Target, the YcgL domain-containing protein HCH_02617 from Hahella chejuensis: MTPDRRLISIFRSSKKEEMYVYVDKKQGVGALPEALLQLFGKPQHVFDLLLTKEKPLARADAAEVMSAIDEKGFYLQMPPVQDDYMMDVVRAREQTPAVGRKDLDD

Starting antibody Fv, with VH and VL each numbered sequentially: VH: QVQLVQSGAEVKKPGASVKVSCKASGYAFLYRIINWMRQAPGQGLEWMGWIKASNGETTYADKFQGRVTFTLDTSISTAYMELSRLRSDDTAVYYCARQRPFSNILDYWGQGTLVTVSS VL: DVVMTQSPLSLPVTLGQPASISCRSSQSLLYDGLNNLLHWYLQKPGQSPQLLIYLASDRESGVPDRFSGSGSGTDFTLKISRVEAEDVGVYYCMQALQTPFTFGQGTKLEIK

The two are predicted to dock like this:
Amino acid sequence: MTPDRRLISIFRSSKKEEMYVYVDKKQGVGALPEALLQLFGKPQHVFDLLLTKEKPLARADAAEVMSAIDEKGFYLQMPPVQDDYMMDVVRAREQTPAVGRKDLDD
Amino acid sequence: QVQLVQSGAEVKKPGASVKVSCKASGYAFLYRIINWMRQAPGQGLEWMGWIKASNGETTYADKFQGRVTFTLDTSISTAYMELSRLRSDDTAVYYCARQRPFSNILDYWGQGTLVTVSS
Amino acid sequence: DVVMTQSPLSLPVTLGQPASISCRSSQSLLYDGLNNLLHWYLQKPGQSPQLLIYLASDRESGVPDRFSGSGSGTDFTLKISRVEAEDVGVYYCMQALQTPFTFGQGTKLEIK
């Protein structure tokens, strides 16, 4: 039976702006392969999150995150391309903040 | 590298308006929220509100509602703060700052813009 | 609005000695039982505020390890284990749980 909820820690890259990795909090950054760490640099803690498949995330699909953690031990979120983001903004929905009262952060 | 560069100091008379610019570089501008703060001389920091660069949506602190307007020019990665009907107690340094996702950290700040309101 | 209260407001310290700054919020800043949305900034003389500590206890990159943060819920502490001349300035705590974001009054650290 796959768990409905997972406690996640999010880390940002020290080398690449807007690059993040999601890992199981218990495993921590020890789940990251050495090759990834060469690109990513020293992981810097961002936030802890109780994740469900239905949780809205601004730039990731929660079910995809949970699947990647089950399969590989981590989910890598690549930086957005500015031009693609501009096209998305023309068509896309409002981003919802991740914490606090409604609409505090995405 | 991330940088927020603000427009220069302004001297205004009571009743006028001021518009401060904040030009961002070194990151994906549309992915982040820009916050505005101010600091009166010898005083603490005061949050004025924010604007979502992705869609132009704003939230203003109640104290400034009706007098402040945040706008964007996304083609030049620039945010603006306009404060109207200026009073002498609006004399302050005004800051823009970028908001980090998830935790609402203000991780990079502009250099500040001194606005002096005097008769 | 969440009221943030700092103490002391003025903190003269001898070089090499420890310093401690208290920050208290009018309501819990603990989000989801996991994250305290409390951040510490230092404003050095003539400069913009700069991030020191985030989420109560996480040190921002490049911040010396003599700075540490602790606390949860409503009571938070910033500690400097050995004050150096470059630590002079005004320290602010900020709650980022809800708008309006609010700052403590500031603690002015000076070398005596």

All structures and binding outcomes here are computed predictions rather than measurements.

## Variant 1

Problem: The starting design has no reliable pose to read contacts from. What happens on mutating VH tyrosine 31 to aspartate and VH serine 54 to asparagine, in CDR-H1 and CDR-H2?

Solution: The variant underperforms in silico, so the start remains the incumbent. Its pose is also uncertain, leaving no contacts to explain why.

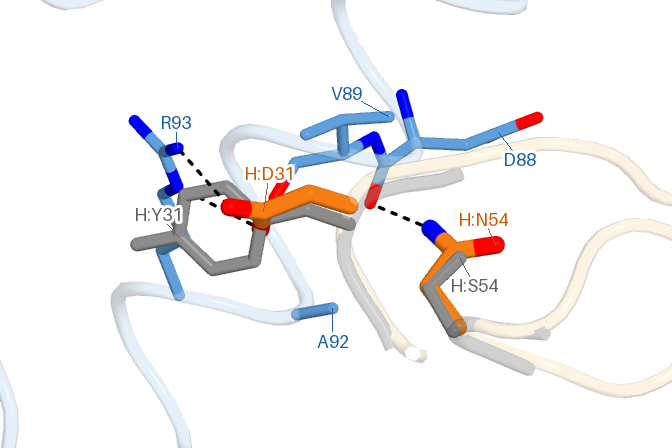
VH tyrosine 31 to aspartate and serine 54 to asparagine (old gray, new orange) near target Asp88, Val89, Ala92 and Arg93 (blue), with the old binder overlaid on the new pose. These views use one predicted model apiece and draw its polar contacts as dashes; the description keeps to bonds found in a majority of the models.

## Variant 2

Problem: With the incumbent's contacts still unknown, what does VL asparagine 35 to serine do in CDR-L1?

Solution: It is expected to enhance affinity and is carried forward. A credible pose emerges, with Ser35 against target Phe47, though that contact alone does not explain the gain.

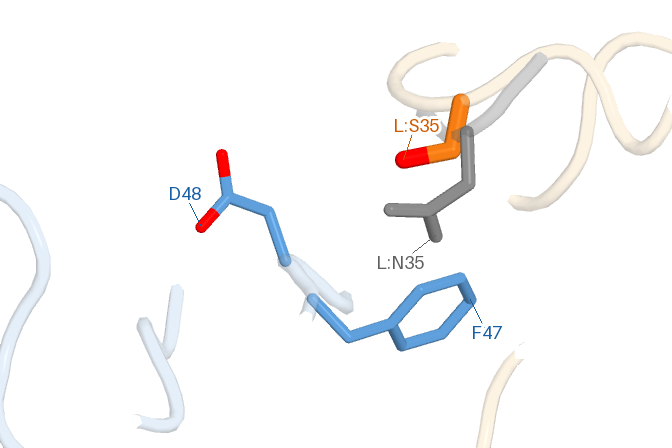
VL asparagine 35 to serine, near target Phe47 and Asp48.

## Variant 3

Problem: VH Leu30, in CDR-H1, has no consistent target contact. How does leucine 30 to asparagine fare?

Solution: Predicted affinity is about unchanged, and the incumbent stays. Asn30 finds no partner either. The pose shifts, gaining a hydrogen bond from VH Arg32 to target Tyr20 but losing packing elsewhere.

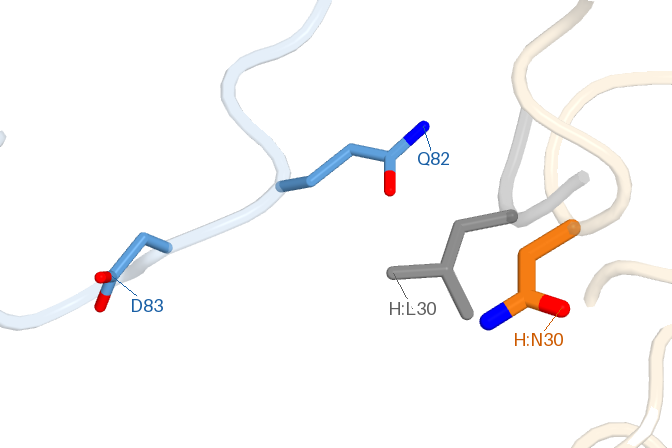
VH leucine 30 to asparagine, near target Gln82 and Asp83.

## Variant 4

Problem: VL Asp32, in CDR-L1, touches target Leu50, hydrogen-bonds to its backbone and forms a salt bridge with target Lys55. VL Ser35 touches target Phe47. What follows from aspartate 32 to glutamate with serine 35 to asparagine?

Solution: The pair outperforms in silico and becomes the incumbent. Glu32 only grazes Lys55, while Asn35 lies against target Phe47 and Asp48 and hydrogen-bonds to the Asp48 backbone. VL Asp58 gains a hydrogen bond to target His45, and VL Glu60 a salt bridge to target Arg12. Only Glu32 now differs from the start, so the longer acid may let VL settle where Asn35 is useful.

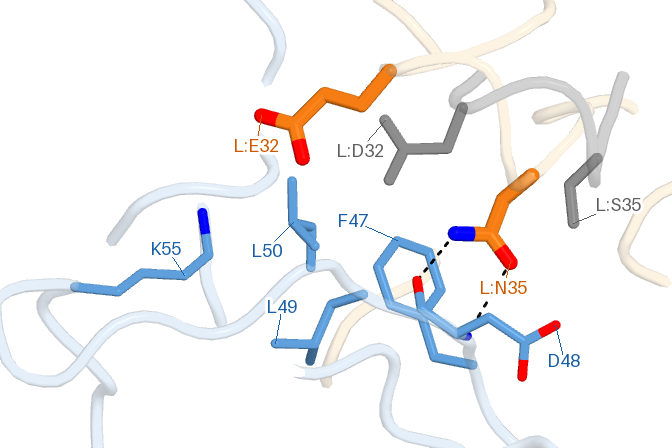
VL serine 35 to asparagine and aspartate 32 to glutamate, near target Phe47, Asp48, Leu50 and Lys55.

## Variant 5

Problem: VH Ile33 (CDR-H1) lacks a stable contact, VL Leu37 (CDR-L1) touches target Leu104, and VL Phe101 (CDR-L3) brushes target Asp103. What comes of isoleucine 33 to asparagine, leucine 37 to methionine and phenylalanine 101 to tyrosine?

Solution: The variant is about as likely to bind, by the model, and is set aside. Asn33 hydrogen-bonds to target Asp105, Tyr101 bonds to the Asp103 backbone, and Met37 reaches target Phe47. Contacts lost as the pose moves may offset these.

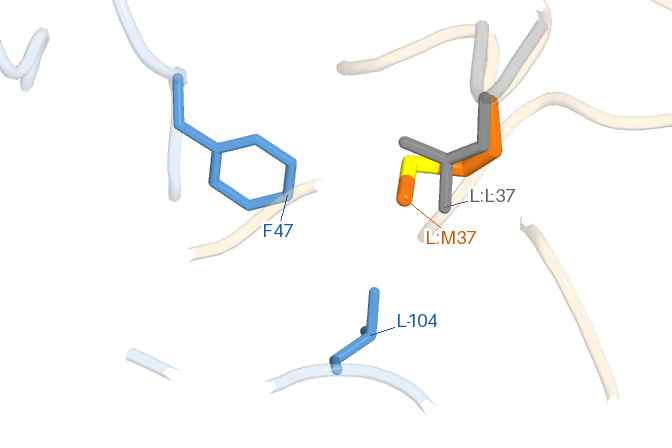
VL leucine 37 to methionine, near target Phe47 and Leu104.

## Variant 6

Problem: VH Ala53 (CDR-H2) and VH Ile105 (CDR-H3) have no regular partners, while VL Leu37 touches target Leu104. What about alanine 53 to proline, isoleucine 105 to asparagine and leucine 37 to methionine?

Solution: Together they are expected to enhance affinity, and all are kept. Met37 trades Leu104 for target Phe47 in a shifted pose, while neither VH residue engages. That packing may help, but Met37 brought no net gain in variant 5, so it cannot take the credit alone.

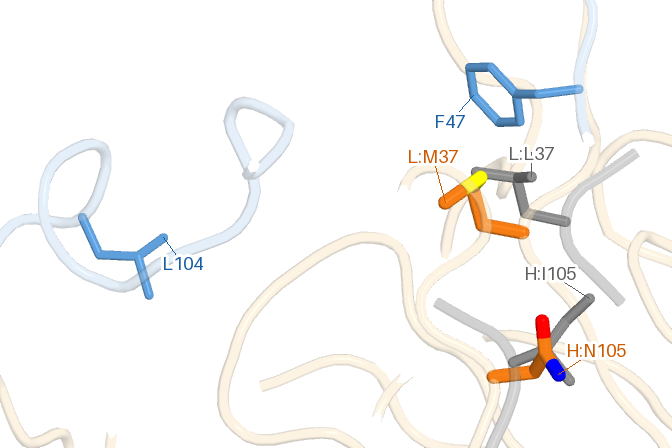
VL leucine 37 to methionine and VH isoleucine 105 to asparagine, with target Phe47 and Leu104.

## Variant 7

Problem: VL Tyr31, in CDR-L1, rests against target Phe47. What is the effect of tyrosine 31 to isoleucine?

Solution: By the model, the variant is far less likely to bind, and it is dropped. No dependable pose remains. A short, branched side chain probably cannot replace the contact between two aromatic rings.

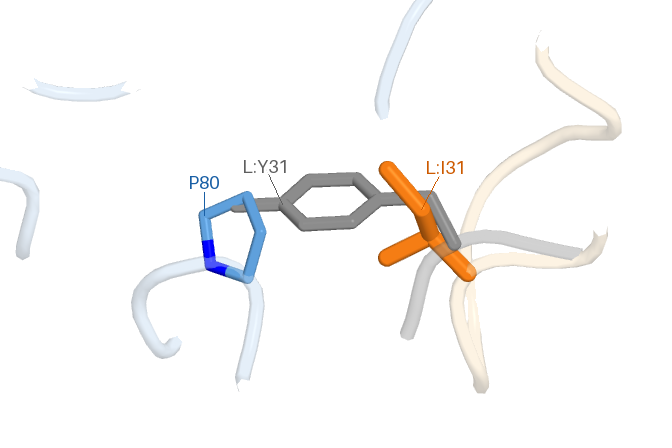
VL tyrosine 31 to isoleucine, near target Pro80, with the old binder overlaid on the new pose.

## Variant 8

Problem: VH Leu30 still has no lasting contact. What does leucine 30 to threonine do?

Solution: It performs about equally in silico, so leucine stays. Thr30 is likewise unengaged, suggesting that this position contributes little.

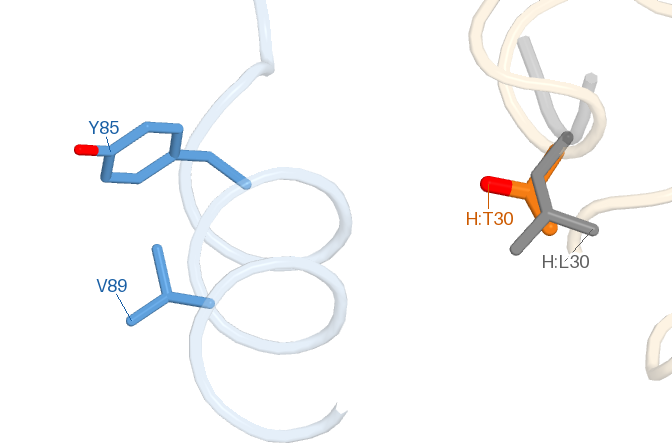
VH leucine 30 to threonine, near target Tyr85 and Val89.

## Variant 9

Problem: VL Met37 touches target Phe47. How does methionine 37 to isoleucine compare?

Solution: Expected affinity holds level, and the incumbent stands. The pose moves, but Ile37 also meets Phe47, so the site seems to accept different aliphatic shapes.

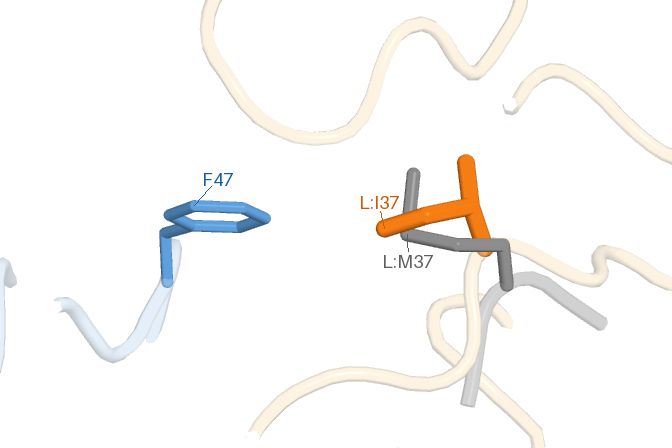
VL methionine 37 to isoleucine, beside target Phe47.

## Variant 10

Problem: VH Leu30 is unengaged and VL Met37 contacts target Phe47. What if leucine 30 to threonine accompanies methionine 37 to leucine?

Solution: The model finds little difference, and neither is adopted. Leu37 keeps the Phe47 contact, again suggesting tolerance. In the altered pose Thr30 hydrogen-bonds to target Tyr85, without evident benefit.

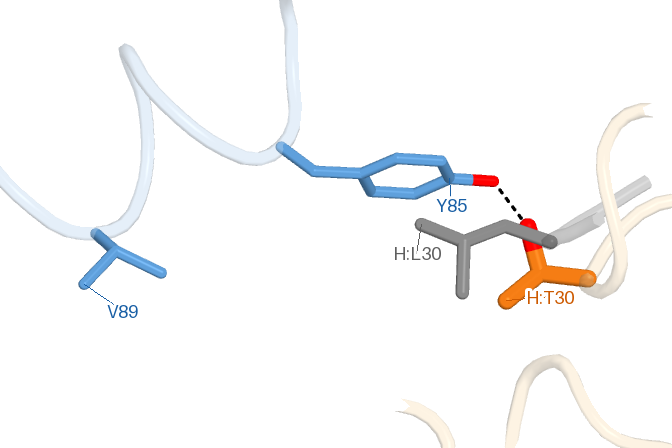
VH leucine 30 to threonine, with target Tyr85 and Val89.

## Variant 11

Problem: VH Phe102, in CDR-H3, sits against target Ile10, Val46 and Phe47, and VL Tyr31 also touches Phe47. What results from phenylalanine 102 to tyrosine with tyrosine 31 to lysine?

Solution: The pair is expected to reduce affinity greatly and is discarded. The binder can no longer be placed reliably. Given variant 7, the likelier cause is Lys31, which replaces a ring with a charge beside Phe47, although this variant cannot separate the mutations.

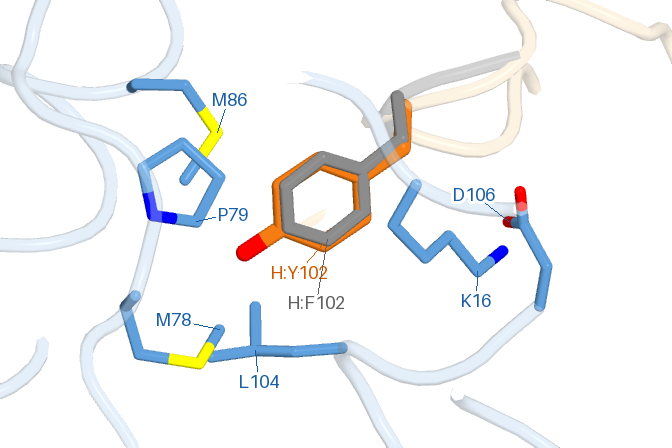
VH phenylalanine 102 to tyrosine, near target Met78, Pro79, Met86 and Leu104, with the old binder overlaid on the new pose.

## Variant 12

Problem: VH Tyr31 touches target Arg59 and Pro80, VH Asn55 (CDR-H2) has no firm contact, and VL Leu34 (CDR-L1) meets target Leu7, Asp48 and Leu49. How do tyrosine 31 to histidine, asparagine 55 to tryptophan and leucine 34 to methionine fare?

Solution: They roughly tie with the incumbent in silico and are not kept. His31 hydrogen-bonds to target Glu18 and Asp84, Trp55 reaches target Ala92, and Met34 adds target Lys25. However, salt bridges to target Arg12, Glu17 and Glu18 disappear, plausibly cancelling the gains.

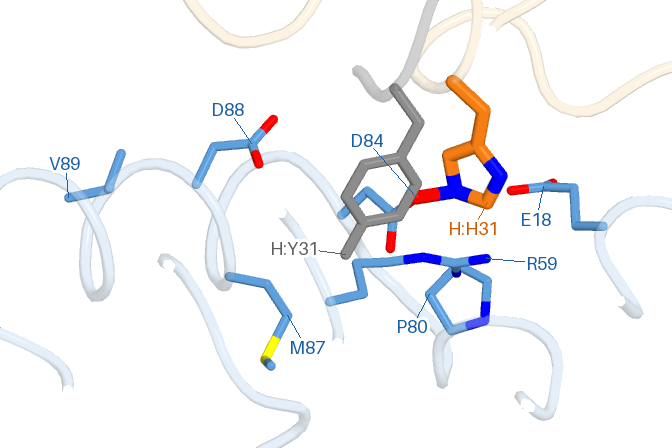
VH tyrosine 31 to histidine, near target Glu18, Arg59, Pro80 and Asp84.

## Variant 13

Problem: VH Ile33 and VL Ala96 (CDR-L3) lack persistent contacts, and VL Phe101 now touches target Val99. What follows from isoleucine 33 to asparagine, alanine 96 to serine and phenylalanine 101 to tyrosine?

Solution: This variant slightly outperforms in silico and becomes the incumbent. None of the new residues holds a target contact, but VH Ser103 moves onto target Phe47. The small benefit may be indirect and cannot be assigned to one mutation.

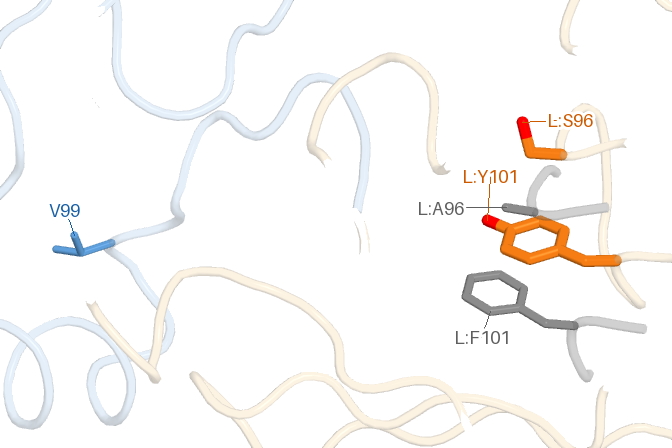
VL phenylalanine 101 to tyrosine and alanine 96 to serine, with target Val99.

## Variant 14

Problem: VH Leu30 and Asn33 are unengaged, while VH Phe102 covers target Ile10, Val46 and Phe47. What about leucine 30 to threonine, asparagine 33 to isoleucine and phenylalanine 102 to tyrosine?

Solution: Predicted affinity hardly moves, and the incumbent remains. Tyr102 preserves the packing and hydrogen-bonds to target Tyr22, Thr30 bonds to target Asp88 and Arg91, and Ile33 touches target Asp105 and Asp106. Either ring seems acceptable at VH 102, which further implicates Lys31 in variant 11.

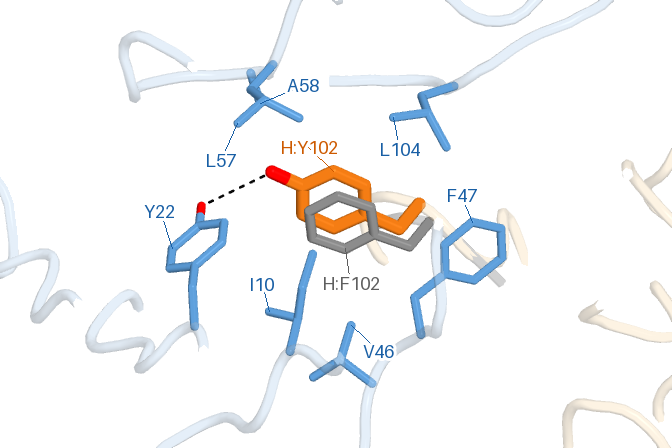
VH phenylalanine 102 to tyrosine, near target Ile10, Tyr22, Val46 and Phe47.

## Variant 15

Problem: VH Arg100, in CDR-H3, lies close to target Arg12. What does arginine 100 to glutamate do?

Solution: The mutation is expected to enhance affinity and is adopted. Glu100 only brushes target Tyr20 and Val46, while VH Phe102 gains packing against Tyr20. Glu100 forms no salt bridge, so relief of repulsion between the arginines is the likely explanation.

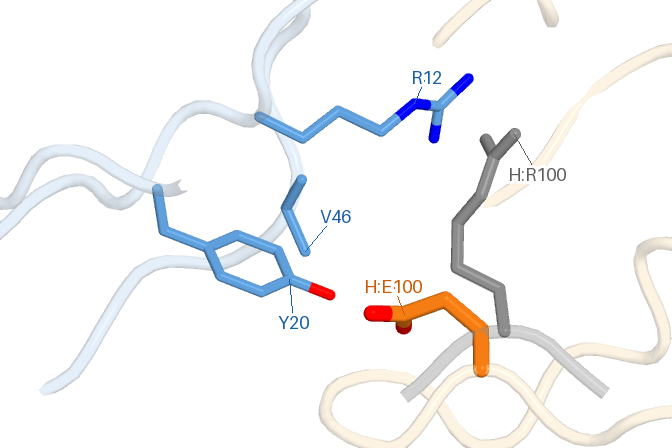
VH arginine 100 to glutamate, near target Arg12, Tyr20 and Val46.

## Variant 16

Problem: VH Asn104 (CDR-H3) has no consistent partner, and VL Tyr31 leans on target Phe47. What comes of asparagine 104 to isoleucine with tyrosine 31 to methionine?

Solution: Binding is less likely, by the model, so both are rejected. Ile104 stays unengaged and Met31 still reaches Phe47, but VH Ser103 loses its Phe47 contact. Methionine may only partly substitute for the ring, though Ile104 could share the blame.

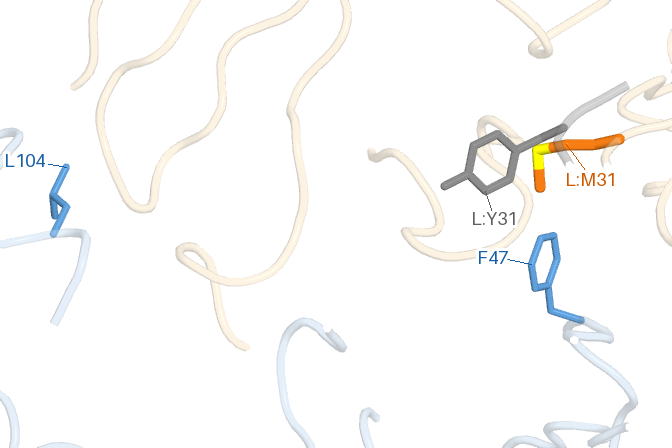
VL tyrosine 31 to methionine, near target Phe47 and Leu104.

## Variant 17

Problem: In CDR-H1, VH Tyr27 grazes target Glu17, Glu18 and Gln82, and VH Ala28 grazes target Glu18, Pro80 and Gln82. VL Thr99 (CDR-L3) is unengaged. How do tyrosine 27 to arginine, alanine 28 to serine and threonine 99 to tryptophan compare?

Solution: In silico the result is about even, leaving the incumbent in place. Ser28 hydrogen-bonds to both glutamates and Arg27 to Gln82, while Trp99 finds no partner. Arg27 also approaches target Lys16, whose like charge may offset the new bonds.

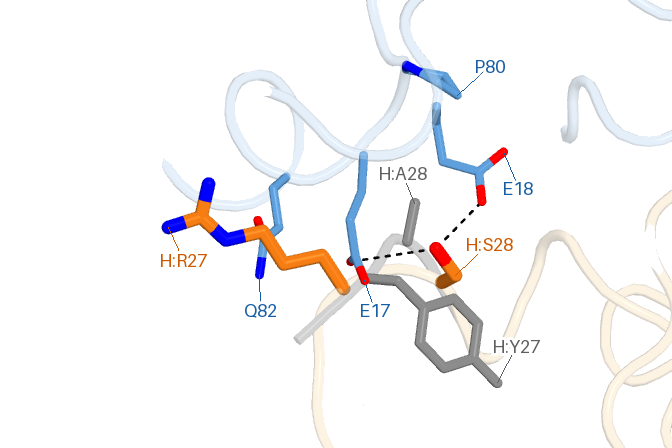
VH tyrosine 27 to arginine and alanine 28 to serine, near target Glu17, Glu18, Pro80 and Gln82.

## Variant 18

Problem: VH Pro53 makes no sustained target contact. What happens with proline 53 to alanine?

Solution: Expected affinity is similar, and proline stays. The pose shifts, but Ala53 is also unengaged, suggesting that proline is dispensable in this background.

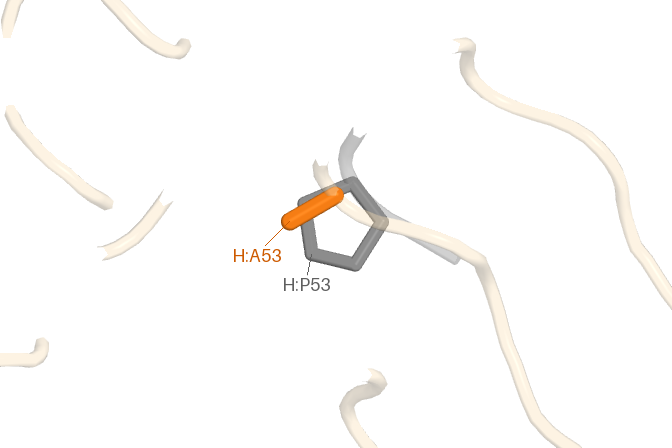
VH proline 53 to alanine, with no target residue near enough to draw.

## What the predictions favor

The best design is variant 15, which far outperforms the start in silico. It carries VH Asn33, Pro53, Glu100 and Asn105, with VL Glu32, Met37, Ser96 and Tyr101.

Its sequence: VH: QVQLVQSGAEVKKPGASVKVSCKASGYAFLYRNINWMRQAPGQGLEWMGWIKPSNGETTYADKFQGRVTFTLDTSISTAYMELSRLRSDDTAVYYCARQEPFSNNLDYWGQGTLVTVSS VL: DVVMTQSPLSLPVTLGQPASISCRSSQSLLYEGLNNMLHWYLQKPGQSPQLLIYLASDRESGVPDRFSGSGSGTDFTLKISRVEAEDVGVYYCMQSLQTPYTFGQGTKLEIK

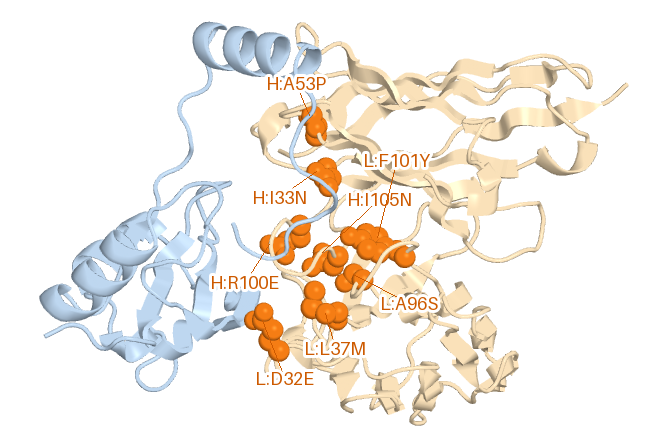
The final complex, with the target pale blue, the binder pale orange and side chains that differ from the start as orange spheres.

The predictions favor surrounding Phe47, on a target strand, with VL Tyr31, Asn35, Met37 and Leu55 and VH Phe102 and Ser103. Tyrosine is preferred at VL 31, phenylalanine or tyrosine suits VH 102, and methionine, leucine or isoleucine serves at VL 37. VL Leu34 extends the packing to target Leu7 and Leu49.

Around this core, the model favors matched polar partners. VL Asn35 hydrogen-bonds to the target Asp48 backbone, and VL Tyr54, Asp58 and Arg59 engage target Gln44 and His45. Positive VH Arg32 and Arg98 meet the target's Glu17 and Glu18 patch, while negative VL Glu60 pairs with target Arg12.

The predictions argue against losing the ring at VL 31 or placing a positive charge at VH 100, near target Arg12. They give little reward for extra hydrogen bonds from VH 27, 28, 30 or 31.